# Shaping a minibinder for the ENT domain of EMSY

Our target is the ENT domain of human EMSY, a BRCA2-interacting transcriptional repressor: CKRILRKLELEAYAGVISALRAQGDLTKEKKDLLGELSKVLSISTERHRAEVRRAVNDERLTTIAHNMSGPNSSSEWSIEGRRLV

Our starting design is a 94-residue minibinder: SGMLRAHIRAAEDAVDNTTTASIIALAIALLFLYAMGARSDGSPQGRREVRRTKRVFRRLVKKMERKARTSPYGRDYNRIVRLVRAALRVINNS

The predicted pose of the binder on its target:
């Protein structure tokens, strides 16, 4: 039913963020993809930022990102995950 | 992977409302994740799966563009087109 579908949608969104994080820093193309996906799945800005913060703070994903693209792999993700005052 | 591609094709035929668009977006996200993993593998099999996924996505774009021209739900079809094109740009740029 609707509750189960929503759970799957949120898990898929989180998975996409994790996969993109593991490849390195956030790029325009990655941001555009997340924007389009969030529009279709009705992902709130707050949920998006929370998932970004989770992925940036995930030590496993950070290690993968460093191995894939080098040590400067977090700066754009960190900006994306910040709460606005 | 062949099962995921079949789900995409079935969902193409069913896009007539917002709930259907969400299911298609979910299938696109799952196929995208599959393709990203296959690319990371680096094997000839992985590269073939990436090429197959790109082909599926390009066909999906053409189908959705045709449906958008002939359907009162053109807005939903165009959202799917933008999503798939954004996914292709990430795959091509990585």
């Amino acid at each position: 039913c609707k509750r189960i579908l929503r759970k799957l949608e949120l898990e898929a969104y989180a998975g996409v963020i994790s996969a993109l994080r593991a490849q390195g820093d956030l790029t325009k193309e990655k941001k555009d993809l997340l924007g389009e996906l969030s529009k279709v799945l009705s992902i709130s800005t707050e949920r998006h930022r929370a998932e970004v913060r989770r992925a940036v703070n995930d030590e496993r994903l950070t290690t993968i990102a460093h191995n894939m693209s080098g040590p400067n792999s977090s700066s754009e993700w960190s900006i994306e995950g910040r709460r606005l005052v | 992977s062949g099962m995921l591609r079949a789900h995409i094709r079935a969902a193409e035929d069913a896009v007539d409302n917002t709930t259907t668009a969400s299911i298609i977006a979910l299938a696109i996200a799952l196929l995208f994740l599959y393709a990203m993993g296959a690319r990371s593998d680096g094997s000839p099999q992985g590269r073939r799966e990436v090429r197959r996924t790109k082909r599926v996505f390009r066909r999906l774009v053409k189908k959705m563009e045709r449906k958008a021209r002939t359907s009162p739900y053109g807005r939903d079809y165009n959202r799917i087109v933008r999503l798939v094109r954004a996914a292709l740009r990430v795959i091509n740029n990585s």

Let's begin with the site, a helical surface with a hydrophobic middle and charged edges. The binder's second helix lies across target residues including Leu8, Gly15, Val16 and Leu20. Its fourth helix covers target Leu33 and Leu37, beside the acidic Glu29, Asp32 and Glu36.

All the structures and binding outcomes here are computed predictions, with nothing measured at the bench. Each variant is built on the best design so far, which we call the template, and mutations always refer to the binder.

## Arg82Tyr and Ala86Arg

We start on the fourth helix, where Arg82 forms a salt bridge with target Glu36 and Ala86 rests on target Leu33. Compared with the template, the binder carrying these mutations shows a large loss of predicted affinity. The model cannot place it reliably, so we can only suspect the lost charge pair or crowding at position 86.

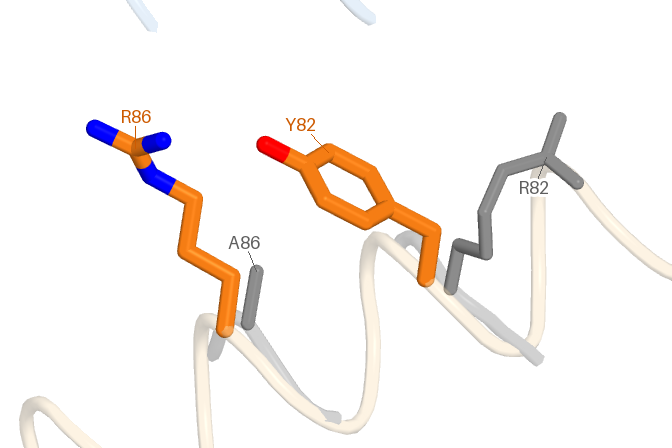
Arg82Tyr and Ala86Arg, with the old binder laid onto the new pose: old side chains are gray, new ones orange, and target residues, otherwise blue, are too distant to draw. The close-ups each come from a single predicted structure, whose polar contacts are dashed; the text follows the consensus of the predictions, so the two can differ.

## Phe32Trp and Ala86Arg

Here Ala86Arg accompanies a change to Phe32, which nestles among target Val16, Leu20 and Leu33. By the model's reckoning, this variant is a far weaker binder than the template. Again, no dependable arrangement emerges. The shared arginine falls under suspicion, though tryptophan may also be too large.

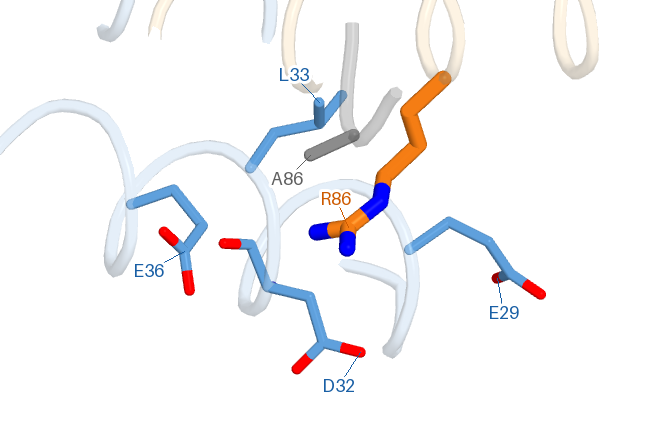
Ala86Arg beside target Glu29, Asp32, Leu33 and Glu36.

## Leu33Ile and Ser40Ile

On the second helix, the binder's own Leu33 covers target Gly15 and Val16, while Ser40 has no steady partner. The predicted effect on binding, judged against the template, is a large improvement. Ile33 keeps the same partners, Ile40 reaches target Ile64 and Met68, and binder Met36 picks up target Ala19. Covering a new hydrophobic patch probably helps, although we cannot separate the two mutations. Both go into the template.

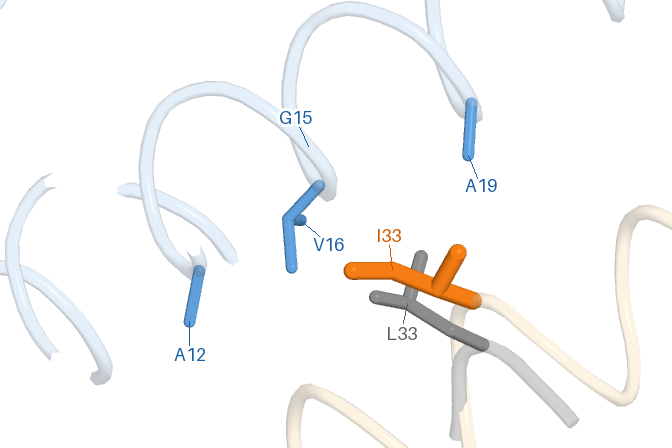
Leu33Ile with target Ala12, Gly15, Val16 and Ala19.

## Ser22Tyr and Val90Trp

Binder Ser22 hydrogen-bonds to target Glu9, and Val90 lies against target Glu29, Lys30 and Leu33. Now, when it comes to this pair, predicted binding gets much worse. The binder's placement becomes uncertain, perhaps because one or both rings cannot fit where compact side chains sit.

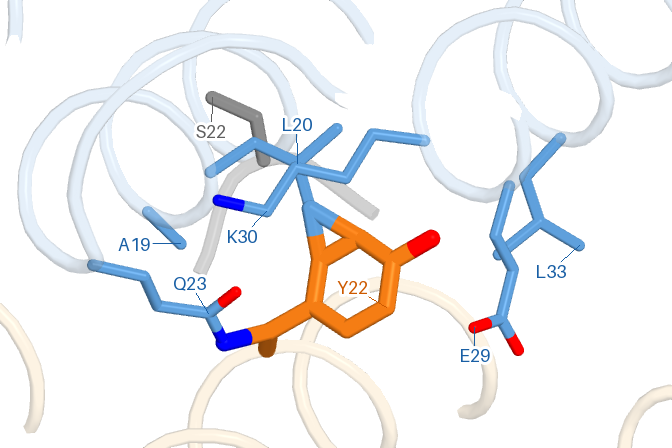
Ser22Tyr, with the old binder laid onto the new pose, and target Ala19, Leu20, Gln23, Glu29, Lys30 and Leu33.

## Ile40Ala and Ala86Leu

Next we shrink Ile40, which covers target Ile64 and Met68, and enlarge Ala86, over target Leu33. Relative to the template, computed affinity falls sharply. Ala40 only grazes target Met68, while Leu86 spreads across target Asp32, Leu33 and Glu36. Uncovering the patch could hurt, as could pushing a greasy side chain between two acids.

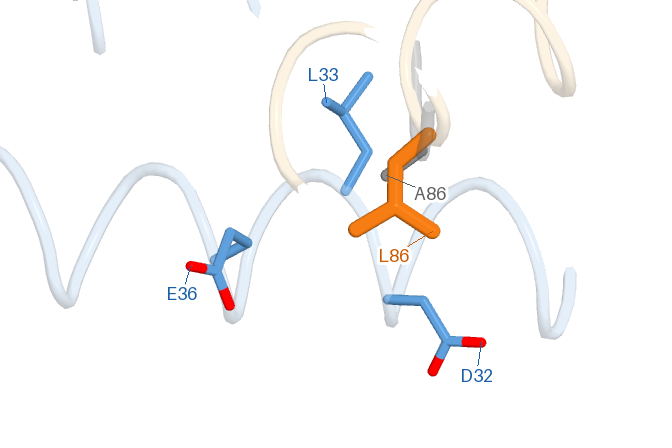
Ala86Leu beside target Asp32, Leu33 and Glu36.

## Ile40Leu and Ala87Met

This time Ile40, on that same patch, becomes its isomer, and Ala87, just brushing target Leu33, grows longer. The model rates this variant about as good a binder as the template. Leu40 holds the patch and adds target Gln23, and Met87 settles against target Leu33. Extra contact brings no clear advantage, so the template stays.

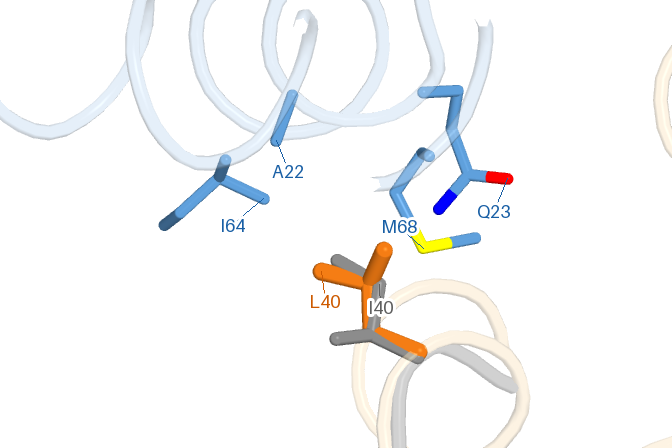
Ile40Leu among target Ala22, Gln23, Ile64 and Met68.

## Arg39Ile and Arg89Lys

Both arginines sit at the rim, Arg39 skimming target Gln23 and Arg89 skimming target Glu29 and Asp32. The effect on modelled binding is a reduction from the template. Ile39 lightly touches target Met68, and Lys89 stays near only Glu29 of the two target acids. These faint contacts do not explain the result.

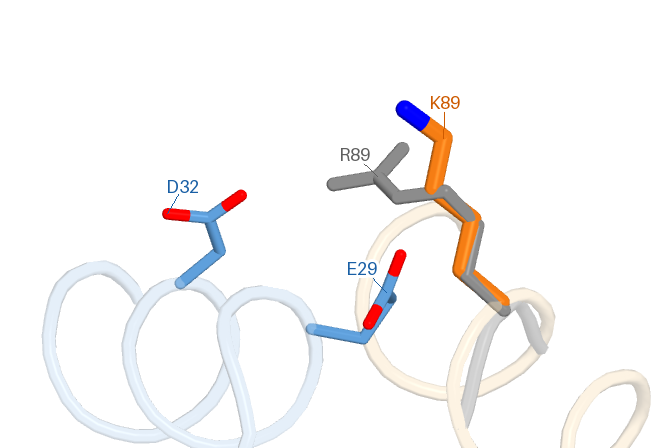
Arg89Lys with target Glu29 and Asp32.

## Ile33His and Ile40Leu

We return to Ile33, over target Gly15 and Val16, and Ile40, on target Ile64 and Met68. With these mutations, predicted binding gets far worse. Leu40 keeps the patch, but His33 loses target Val16. Since Leu40 is tolerated in an earlier pairing, the likelier cause is a polar ring on a surface better suited to hydrocarbon.

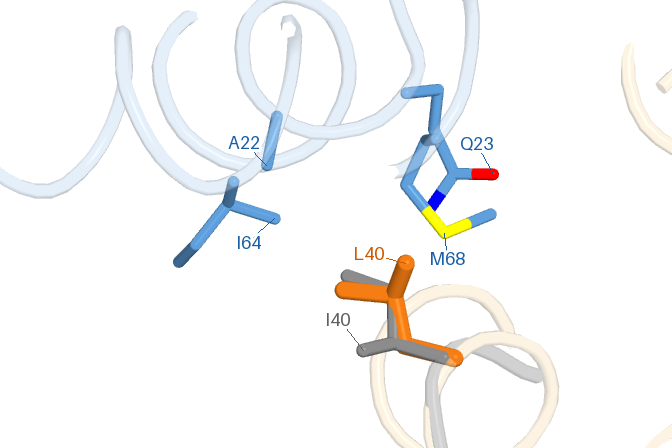
Ile40Leu beside target Ala22, Gln23, Ile64 and Met68.

## Ala25Ile and Ala86Ile

Two alanines grow here: Ala25, against target Val40, and Ala86, against target Leu33. In comparison to the template, this binder shows a large loss of predicted affinity. Yet Ile25 adds target Leu41, and Ile86 adds target Asp32 and Glu36. Bulk at these close approaches may keep the helices from seating well, and position 86 is a recurring suspect.

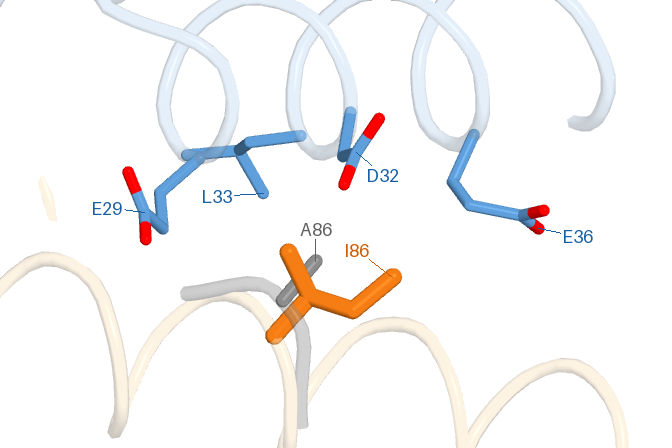
Ala86Ile with target Glu29, Asp32, Leu33 and Glu36.

## His7Ala and Ala29Val

His7, on the first helix, makes no lasting target contact, and Ala29 hardly reaches target Ala12, Val16 and Leu37. By the model's reckoning, this variant binds more weakly than the template. Val29 engages those residues, but binder Ala25 loses target Val40 and binder Phe32 loses target Val16. Branching near the backbone may lift its neighbours, though His7Ala could also affect the fold.

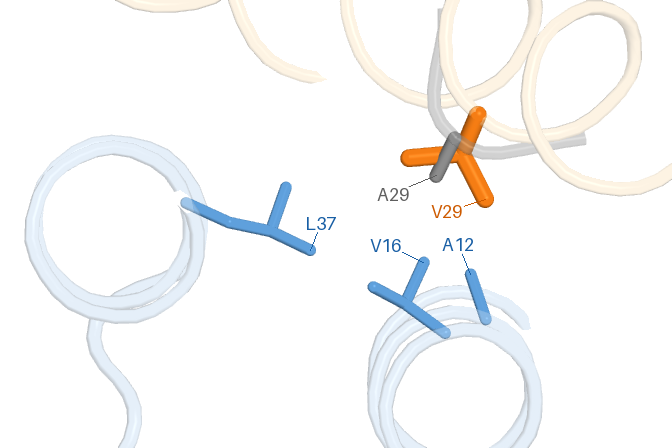
Ala29Val among target Ala12, Val16 and Leu37.

## Ala29Tyr and Leu83Met

The loosely fitting Ala29 changes again, along with Leu83, which leans on target Glu36 and Leu37. Judged against the template, the computed effect on binding is a steep reduction. We have no trustworthy pose to inspect, but a rigid ring at position 29 seems harder to accommodate than a flexible methionine at 83.

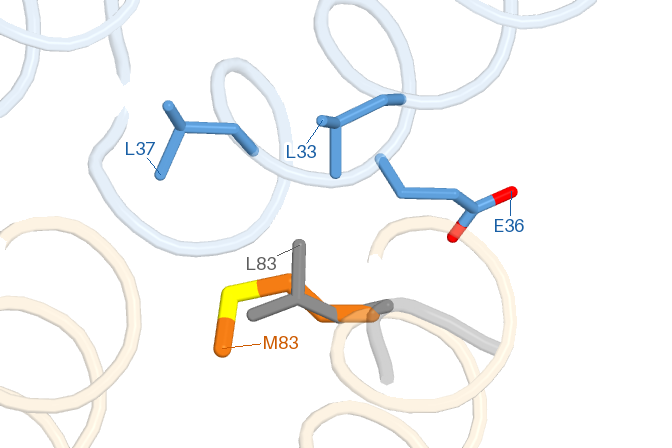
Leu83Met beside target Leu33, Glu36 and Leu37.

## Leu26Ile and Ala87Met

Binder Leu26 rests on target Leu8, and Ala87 has only glancing contact with target Leu33. When it comes to this pair, predicted binding gets slightly better. Ile26 extends to target Glu9 and Ala12 while keeping Leu8, and Met87 meets target Leu33 more fully. Either snugger fit might supply the small gain, and we carry both forward.

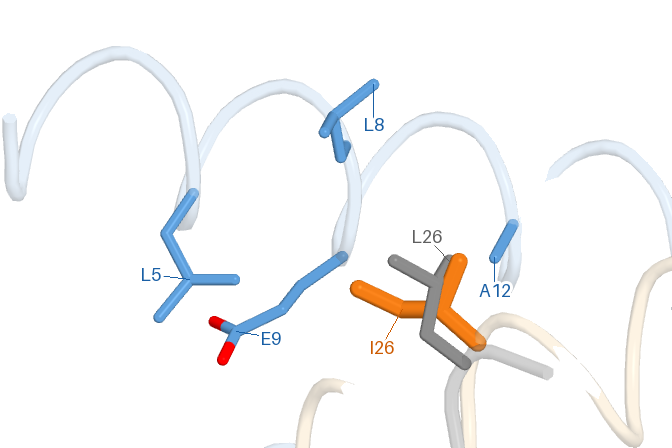
Leu26Ile with target Leu5, Leu8, Glu9 and Ala12.

## Ala21His and Arg89Lys

Ala21 grazes target Val40, much as Arg89 grazes target Glu29 and Asp32. Compared with the new template, this binder shows essentially no change in predicted affinity. His21 finds no steady partner, Lys89 brushes target Glu29, and binder Ile26 slips off target Ala12. The two mutated positions appear to contribute little here, and we keep the template.

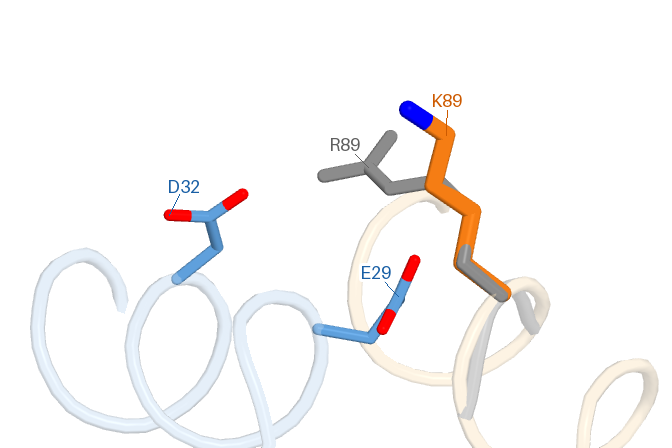
Arg89Lys beside target Glu29 and Asp32.

## Ile26Asn and Ala29Met

Ile26 covers target Leu8, Glu9 and Ala12, while Ala29 is just within reach of target Ala12 and Val16. In the model's estimate, this variant binds about as well as the template. Asn26 makes only light contact, whereas Met29 stretches across target Ala12, Val16, Leu37 and Leu41. A flexible chain filling that space may offset a loss at 26. Neither mutation is kept.

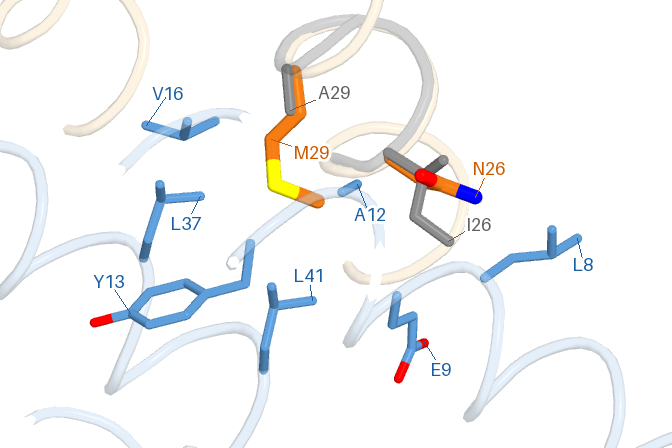
Ile26Asn and Ala29Met with target Leu8, Glu9, Ala12, Tyr13, Val16, Leu37 and Leu41.

## Ile26Lys and Leu83Tyr

We replace Ile26 on that same stretch, together with Leu83, on target Glu36 and Leu37. The predicted effect on binding is neutral, and the template stands. Lys26 retains target Leu8, Tyr83 lies on target Leu33 and Leu37, and binder Arg79 gains target Lys39 and Val40. The interface seems able to trade contacts here.

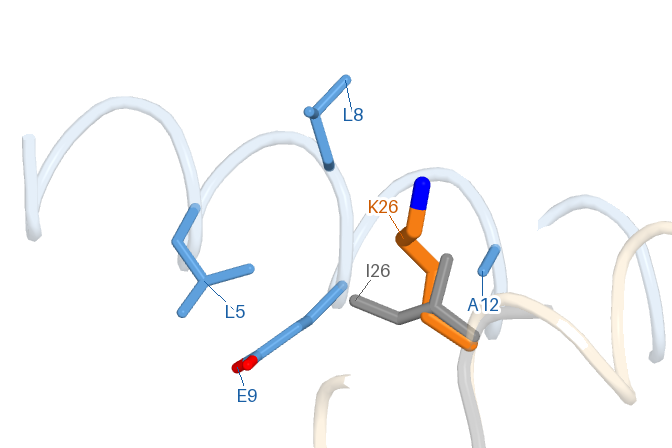
Ile26Lys beside target Leu5, Leu8, Glu9 and Ala12.

## Ala29Trp and Arg82Asn

Ala29 sits lightly by target Ala12 and Val16, and Arg82 supplies the salt bridge to target Glu36. Now, with these two changed, modelled binding gets much worse, and no reliable pose is found. An oversized ring would echo Ala29Tyr, while the missing charge would echo Arg82Tyr, so either could be responsible.

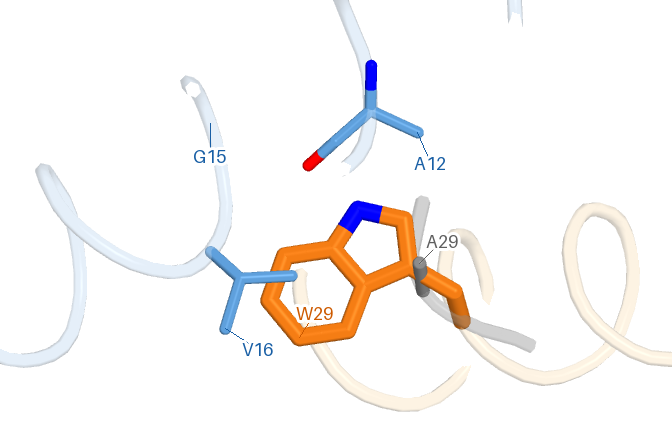
Ala29Trp with target Ala12, Gly15 and Val16.

## Thr20Asn and Arg39Ile

Thr20, in a loop, has no stable target contact, and Arg39 just skims target Gln23. In comparison to the template, the binder carrying this pair shows a gain in predicted affinity. Asn20 brushes target Leu5, and Ile39 brushes target Gln23 and Met68. Meanwhile, binder Ile40 adds target Ala22 and Gln23, and binder Leu83 adds target Leu33, although binder Met36 loses a backbone hydrogen bond to target Gln23.

The benefit may therefore be indirect. Remember that Arg39Ile fares worse alongside Arg89Lys on an earlier template, so we cannot credit it alone. Both mutations are kept.

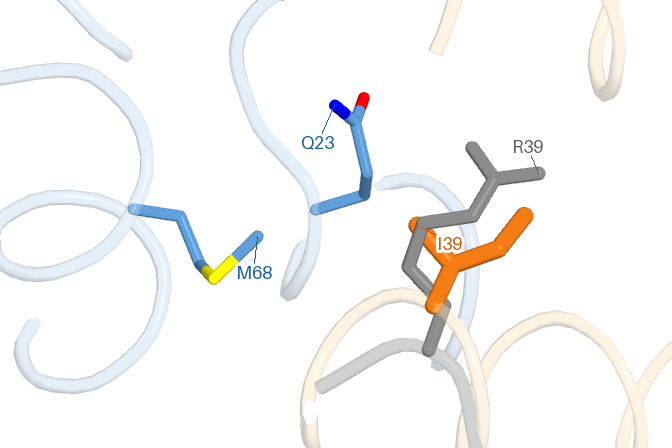
Arg39Ile beside target Gln23 and Met68.

## Ile40Leu and Ile80Leu

Ile40 now contacts target Ala22, Gln23, Ile64 and Met68, while Ile80, on the fourth helix, has no consistent partner. By the model's reckoning, this variant is about as good a binder as the template, which we retain. Leu40 keeps the same partners and Leu80 merely grazes target Val40, suggesting that either isomer serves.

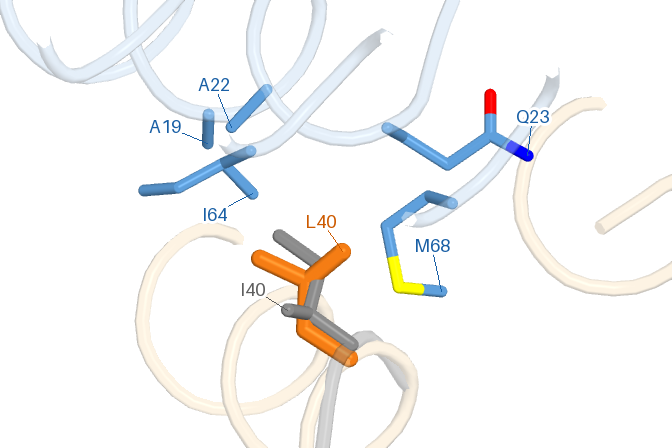
Ile40Leu among target Ala19, Ala22, Gln23, Ile64 and Met68.

## What this target wants from a binder

The best design overall carries Thr20Asn, Leu26Ile, Leu33Ile, Arg39Ile, Ser40Ile and Ala87Met. Its interface is modelled with confidence, and it is predicted to bind far better than the starting design.

Here is its sequence: SGMLRAHIRAAEDAVDNTTNASIIAIAIALLFIYAMGAIIDGSPQGRREVRRTKRVFRRLVKKMERKARTSPYGRDYNRIVRLVRAMLRVINNS

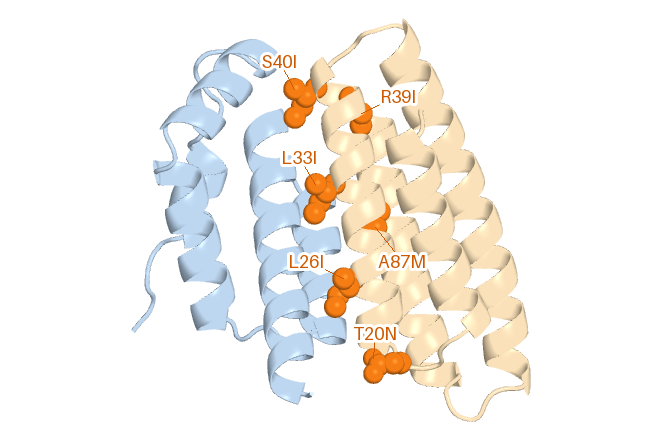
The whole final complex, with the target pale blue, the binder pale orange and side chains that differ from the start as orange spheres.

So what do we take away? Because the mutations come in pairs, our lessons about single positions are inferences. On the binder's second helix, the predictions favor a continuous hydrophobic stripe: Phe32 against target Val16, Leu20 and Leu33, Ile33 over target Gly15, Val16 and Ala19, and Met36 beside target Ala19 and Gln23. Isoleucine or leucine at 40 extends the stripe to target Ile64 and Met68. At the other end, Ser22 hydrogen-bonds to target Glu9, and position 26 suits isoleucine but appears forgiving.

On the fourth helix, they favor keeping Arg82 paired with target Glu36, and surrounding target Leu33 with binder Leu83, Ala86, Met87 and Val90. Position 86 seems best left small, since every variant that enlarges it fares far worse.

The predictions discourage aromatic rings or valine at 29, where alanine or flexible methionine is tolerated, and a polar ring at 33. More tentatively, they warn against added bulk at 22, 25 and 90. Overall, they favor reaching the outlying hydrophobic patch while keeping side chains compact where the helices already meet closely.